Scientist: The target is a polyketide synthase dehydratase domain-containing protein from Xanthomonadaceae.

Target sequence: MTDFTIPADHPCLPGHFPGQPIVPGVVVLDRVLAAIEARYGALGALRMPQVKFLQPLLPEQTARIELQPAADAPDAPPRWRFRVLRDDILIASGEVHPECRASAEAPAG

Starting minibinder: SKEFEENVEKFIKNFEEEAGEYEKEVIKLAKEKKVKISEEKIEKMLETFVRIIKRFGREILYSENPEVKKYLLAPFDYFFNYLKKLRKKLQ

Backbone model:
């Protein structure tokens, strides 16, 4: 669905880790949330009840994000399962849930 | 919910202040010692981590899943350690 690559000079890589740069998990998750928002629109506050990282992702490796929308009931807000893969190897997986009450608050700017 | 959001905002502000202080010290020391560093790279690092913490600050503080908190928090510790090591090399 959505591919991404973290360049070797990405600002989050220094110090993670000395001698062997590895893409931080939070950077991978940032890309997952961006993919959800790009496809389904702005979502308000989100919860991540489950995340697993199974294999490292190195800079310059291309990863693919797979999203599977789901709803528990016809009127329930959507939630997503995600998988992040490199060459069909599972890097990360988890779930993203919207907050049920995110609709009322406007950002202060 | 309001107290909840105020705690998130305070957490983000504290990160920005602490990281900003280390950035300023590293840049100042590099200029004083006439050591080449990429100020732009360090500024982009800070800007990037600020954007990330603003996105995940709520889950960092309040997730009931300790592994989620660990995955979200750990890179910030490594970022601060990187800045501390740079400062030490310049002293």
């Amino acid at each position: 669905m959505t591919d991404f690559t973290i360049p070797a000079d990405h600002p989050c890589l220094p110090g993670h880790f000395p001698g062997q740069p590895i893409v931080p998990g939070v950077v991978v998750l940032d890309r997952v949330l961006a993919a959800i928002e790009a496809r389904y629109g702005a979502l308000g506050a989100l919860r991540m009840p489950q995340v697993k990282f199974l294999q490292p992702l190195l800079p310059e490796q291309t990863a693919r994000i797979e999203l599977q929308p789901a709803a528990d009931a016809p009127d329930a807000p959507p939630r997503w399962r995600f998988r992040v893969l490199r060459d069909d190897i599972l890097i990360a997986s988890g779930e993203v849930h919207p907050e049920c009450r995110a609709s009322a608050e406007a950002p202060a700017g | 919910s309001k107290e909840f959001e105020e705690n998130v905002e305070k957490f983000i502000k504290n990160f920005e202040e602490e990281a900003g202080e280390y950035e300023k010290e590293v840049i100042k020391l590099a200029k004083e010692k006439k050591v080449k560093i990429s100020e732009e790279k360090i500024e982009k690092m800070l800007e990037t981590f600020v954007r990330i913490i603003k996105r995940f600050g709520r889950e960092i503080l309040y997730s009931e899943n300790p592994e989620v908190k660990k995955y979200l928090l750990a890179p910030f510790d490594y970022f601060f350690n990187y800045l501390k090591k740079l400062r030490k090399k310049l002293q």

Colleague: All structures and outcomes here come from a prediction model rather than measurement, and real binding may differ.

Scientist: The first step is Y78A, in the binder's third helix, where the tyrosine lies against target H16 and F17. What happens?

Colleague: Predicted binding is about the same. Alanine reaches target G15 and H16 but lets go of F17. The ring seems dispensable in this sequence, though the mutation is not kept.

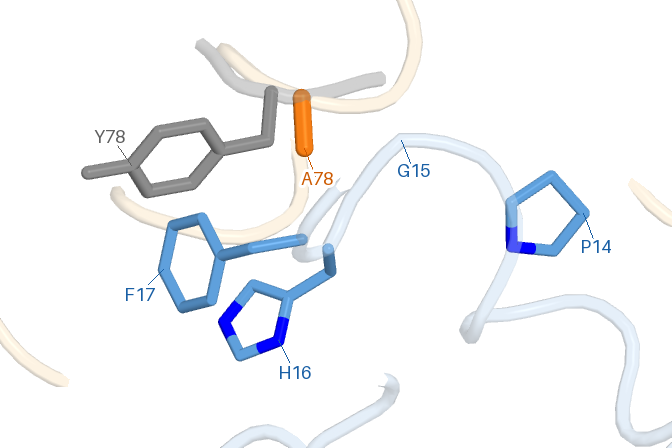
Y78A beside target P14, G15, H16 and F17, with the old side chain gray, the new one orange and target residues blue. Each close-up shows one of several predicted models, with close polar atoms joined by dashes; the text goes by what most predictions agree on, which may be fewer bonds.

Scientist: In the binder's second helix, M45 rests on target P11 and P14. How does M45L fare?

Colleague: It brings a large predicted loss. Leucine touches target P11 and C12 but not P14, the pose shifts, and binder R55 loses its hydrogen bond to the backbone of target D30. Methionine's long, flexible chain may be what spans the prolines.

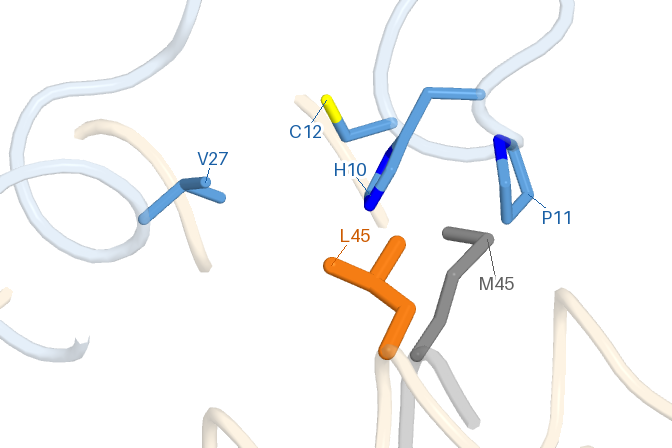
M45L near target H10, P11, C12 and V27, with the old binder laid onto the new pose.

Scientist: One turn along, binder F49 contacts target C12. What about F49L?

Colleague: That design is predicted to bind more weakly. Leucine only grazes C12, while binder M45 loses target P14 and binder T48 loses target P11. The larger ring probably helps seat this stretch of helix against the target loop.

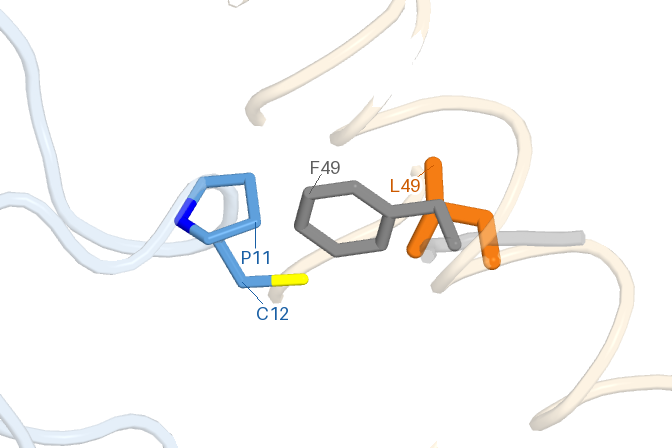
F49L beside target P11 and C12.

Scientist: Binder R58, late in the second helix, leans on target A45. What does R58G do?

Colleague: Affinity is expected to stay roughly level, so the parent sequence stands. Glycine just brushes target R101 and the pose moves. Binder R55 loses its salt bridge to target D30, while binder S1 and F4 pick up target A102 and E99. These changes may offset each other.

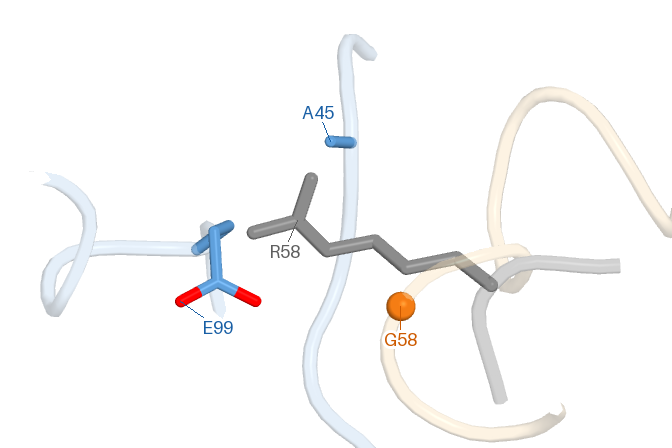
R58G with target A45 and E99.

Scientist: In the third helix, binder Y71 covers target V51 and F53. Suppose it becomes Y71A?

Colleague: The mutation is expected to reduce affinity. Alanine keeps F53 but loses V51, and is probably too small to cover this hydrophobic patch.

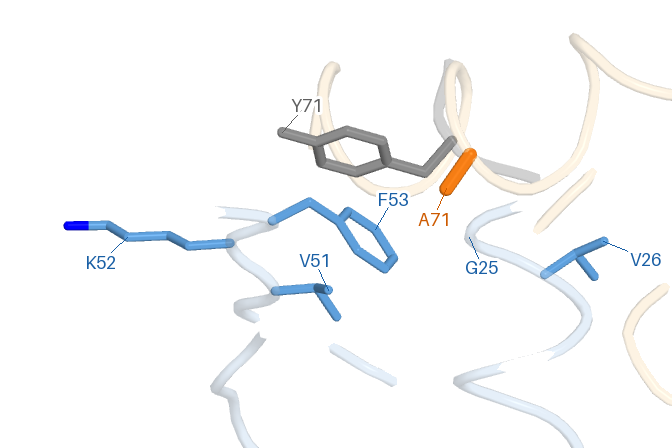
Y71A near target G25, V26, V51, K52 and F53.

Scientist: And Y71M, replacing the same ring over target V51 and F53?

Colleague: There is no appreciable predicted change, and the parent sequence keeps tyrosine. Methionine holds both residues and also reaches target G25 and L29. Taken with alanine, this suggests that the position needs nonpolar bulk, aromatic or not.

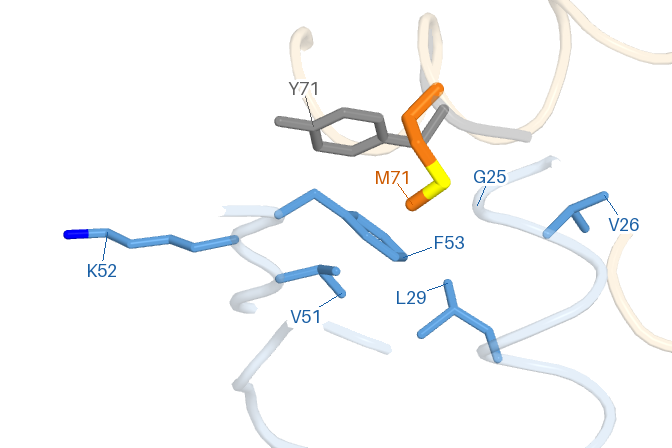
Y71M among target G25, V26, L29, V51, K52 and F53.

Scientist: Binder K41, in the second helix, makes only glancing contact with target P14. What follows from the charge reversal K41E?

Colleague: A predicted loss. Glutamate skims target P11 and the pose shifts, separating binder M45, T48 and F49 from target P14, P11 and C12, respectively. No salt bridge is seen at position 41, so its own contacts do not explain the effect.

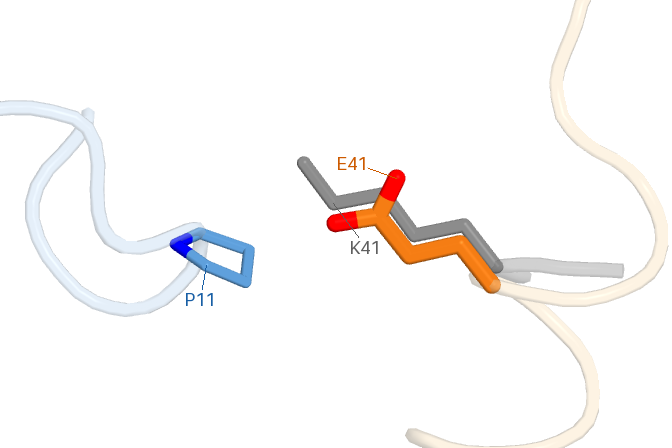
K41E near target P11, with the old binder laid onto the new pose.

Scientist: Binder L72 sits in the third helix against target V26. How about L72H?

Colleague: It is predicted to bind much more weakly, and the model cannot place the binder reliably, so the new contacts are uncertain. A polar imidazole plausibly suits this hydrophobic spot poorly, since it needs hydrogen-bond partners when buried.

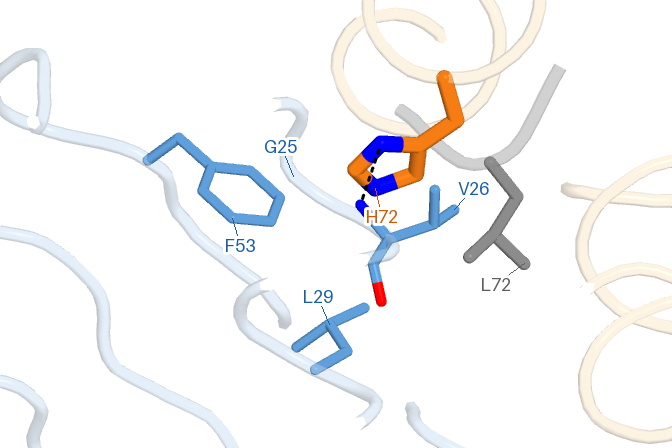
L72H with target G25, V26, L29 and F53.

Scientist: At the end of the second helix, binder E59 lies along target R47 and forms a salt bridge with it. What does E59F give?

Colleague: Weaker binding is predicted. Phenylalanine contacts target L46 and M48 but cannot pair with the arginine. Binder R55 and N65 also lose hydrogen bonds to the backbone of target D30 and P49. The added nonpolar contact apparently does not repay these polar losses.

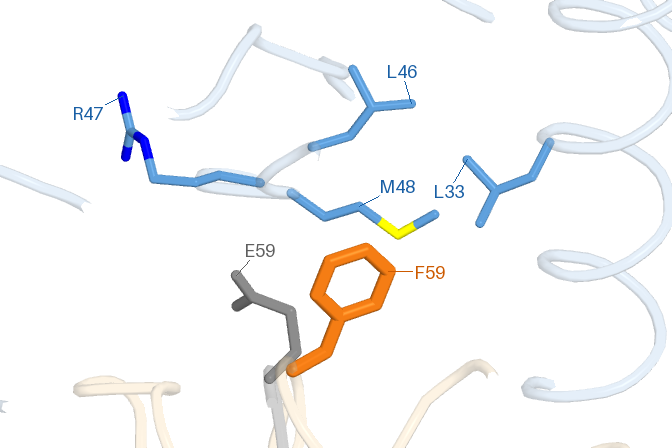
E59F beside target L33, L46, R47 and M48.

Scientist: Back at binder M45, which spans target P11 and P14, what does M45I do?

Colleague: It is expected to reduce affinity sharply. Like leucine, isoleucine meets target P11 and C12 and misses P14. Binder T48 loses target P11, and binder F56 loses target V26. Both branched replacements are hydrophobic, so reach and shape seem to matter here.

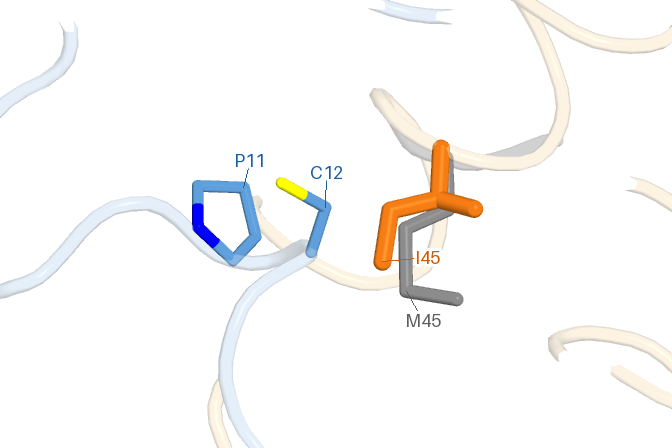
M45I beside target P11 and C12, with the old binder laid onto the new pose.

Scientist: Y78W puts a larger ring where the binder's tyrosine meets target H16 and F17. What is the outcome?

Colleague: The design is predicted to bind more weakly. Tryptophan moves to target P14 and G15, hydrogen bonding to the P14 backbone, and binder Y82 loses both residues. Since alanine is tolerated in this parent sequence, crowding out Y82 is a likelier cause than leaving F17.

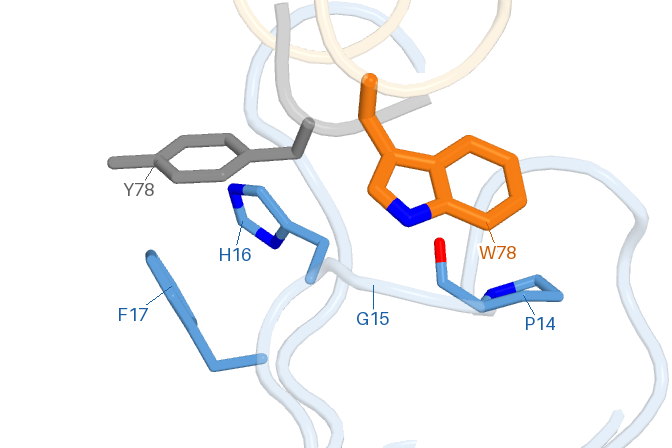
Y78W beside target P14, G15, H16 and F17.

Scientist: Binder E5, in the first helix, has no lasting contact with the target. What about E5L?

Colleague: The predicted loss is large. Leucine only brushes target E99, yet farther away binder T48, R55 and F56 lose contacts with target P11, the D30 backbone and V26, respectively. The local contacts do not explain this, though an effect on the binder's own fold is possible.

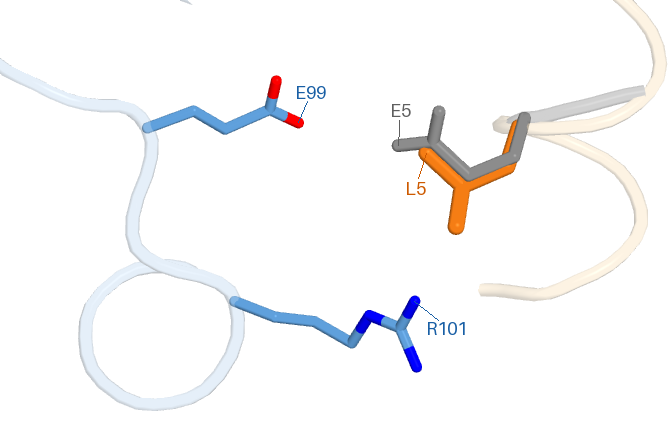
E5L near target E99 and R101, with the old binder laid onto the new pose.

Scientist: Binder I53, in the second helix, also makes no consistent target contact. How does I53L turn out?

Colleague: It is predicted to bind much more tightly, and it becomes the parent sequence. Leucine stays off the target too, so contacts offer no explanation. It favors helices more than beta-branched isoleucine does, and may steady the helix or fit the binder's interior better.

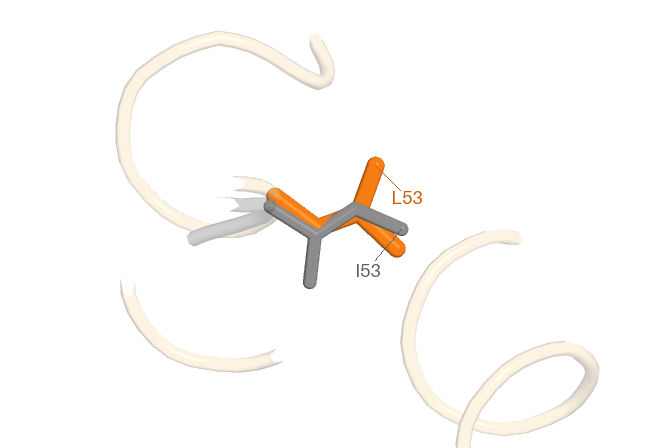
I53L, with no target residue close enough to be drawn.

Scientist: Next door, binder I52 touches target V26. What does adding I52L do?

Colleague: It is expected to enhance affinity, and the parent sequence now carries I53L+I52L. Leucine keeps V26 and extends to target D30. Binder N65 switches its hydrogen bond from the backbone of target P49 to that of V51, and binder E67 meets target V51 and K52 as binder V68 withdraws. Leucine's shape may let the binder settle more snugly.

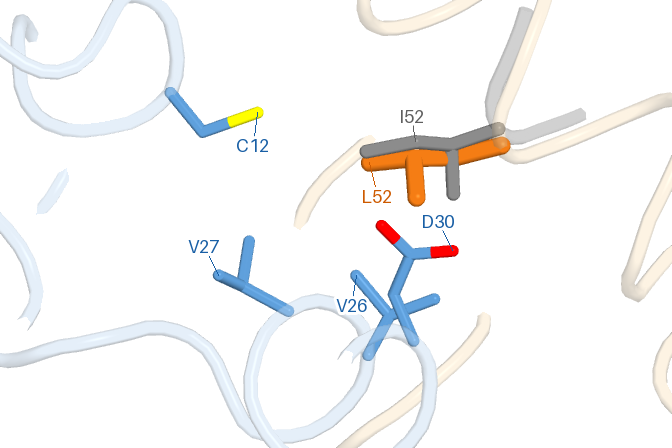
I52L among target C12, V26, V27 and D30.

Scientist: Binder Y78 still lies against target H16 and F17. What does Y78A do in this parent sequence?

Colleague: This time there is a large predicted loss. Alanine retains only H16, binder N65 returns to target P49, and binder E67 loses target V51 and K52. The adjusted fit may rely on tyrosine in a way the starting one does not. A mutation tolerated in one background can be costly in another.

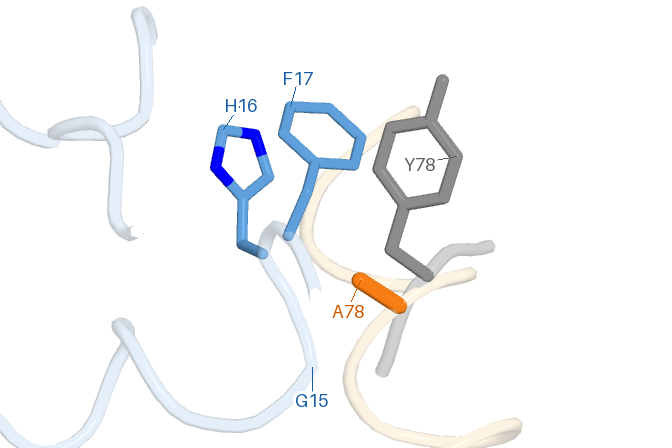
Y78A beside target G15, H16 and F17.

Scientist: And Y78K, with a long, charged chain replacing the ring at target H16 and F17?

Colleague: Affinity is expected to fall, so tyrosine stays. Lysine finds no stable target contact, and binder N65 again reverts to target P49. A flexible, charged chain is probably a poor substitute for a flat ring against these aromatic residues.

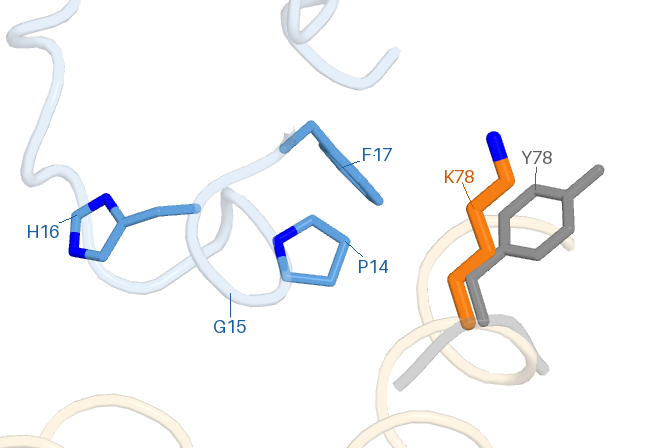
Y78K near target P14, G15, H16 and F17.

Scientist: At the binder's N terminus, S1 lightly touches target A104, E105 and A106. What about S1E?

Colleague: It is predicted to bind more weakly and is not kept. Glutamate makes no lasting target contact, and binder T48, L52 and E59 lose target C12, V26 and M48, respectively. Repulsion from target E105 is conceivable, but such light contacts do not explain the distant changes.

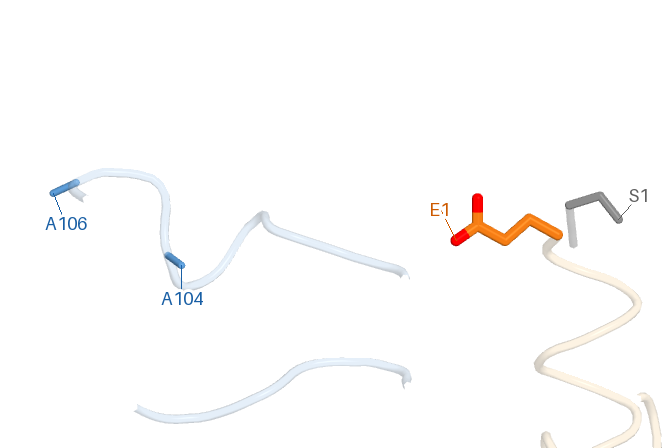
S1E near target A104 and A106.

Scientist: Which design is best overall?

Colleague: The one with I53L+I52L. It is predicted to bind much more tightly than the starting design, and its interface is modelled with confidence.

Final sequence: SKEFEENVEKFIKNFEEEAGEYEKEVIKLAKEKKVKISEEKIEKMLETFVRLLKRFGREILYSENPEVKKYLLAPFDYFFNYLKKLRKKLQ

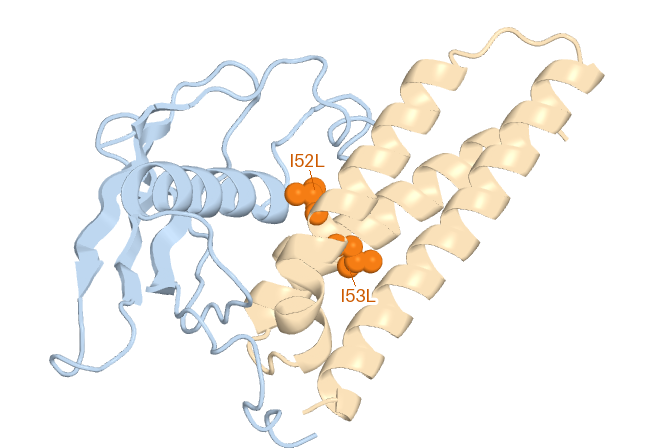
The whole final complex, with the target pale blue, the binder pale orange and the side chains that differ from the start as orange spheres.

Scientist: What does this target want from a binder?

Colleague: The predictions favor nonpolar side chains over the target's V26, L29 and F53 region. Binder L52, F56, L72 and P75 cover it, along with a bulky residue at 71, where methionine matches tyrosine in the starting design. Behind the interface, they favor leucine at binder position 53.

Along the target loop from P11 to F17, shape seems decisive. The preferred binder residues are methionine at 45, phenylalanine at 49 and tyrosine at 78, with room left for Y82.

Complementary charges border these patches in the final model. Binder R51 and R55 pair with target D30, R55 also with target E37, and binder E59 with target R47. Of these binder positions, only 59 is tested directly.

The predictions argue against branched replacements at binder position 45, leucine at 49, phenylalanine at 59, alanine at 71, histidine at 72, and alanine, lysine or tryptophan at 78. They also disfavor S1E, E5L and K41E, so a position with little target contact is not necessarily free to change.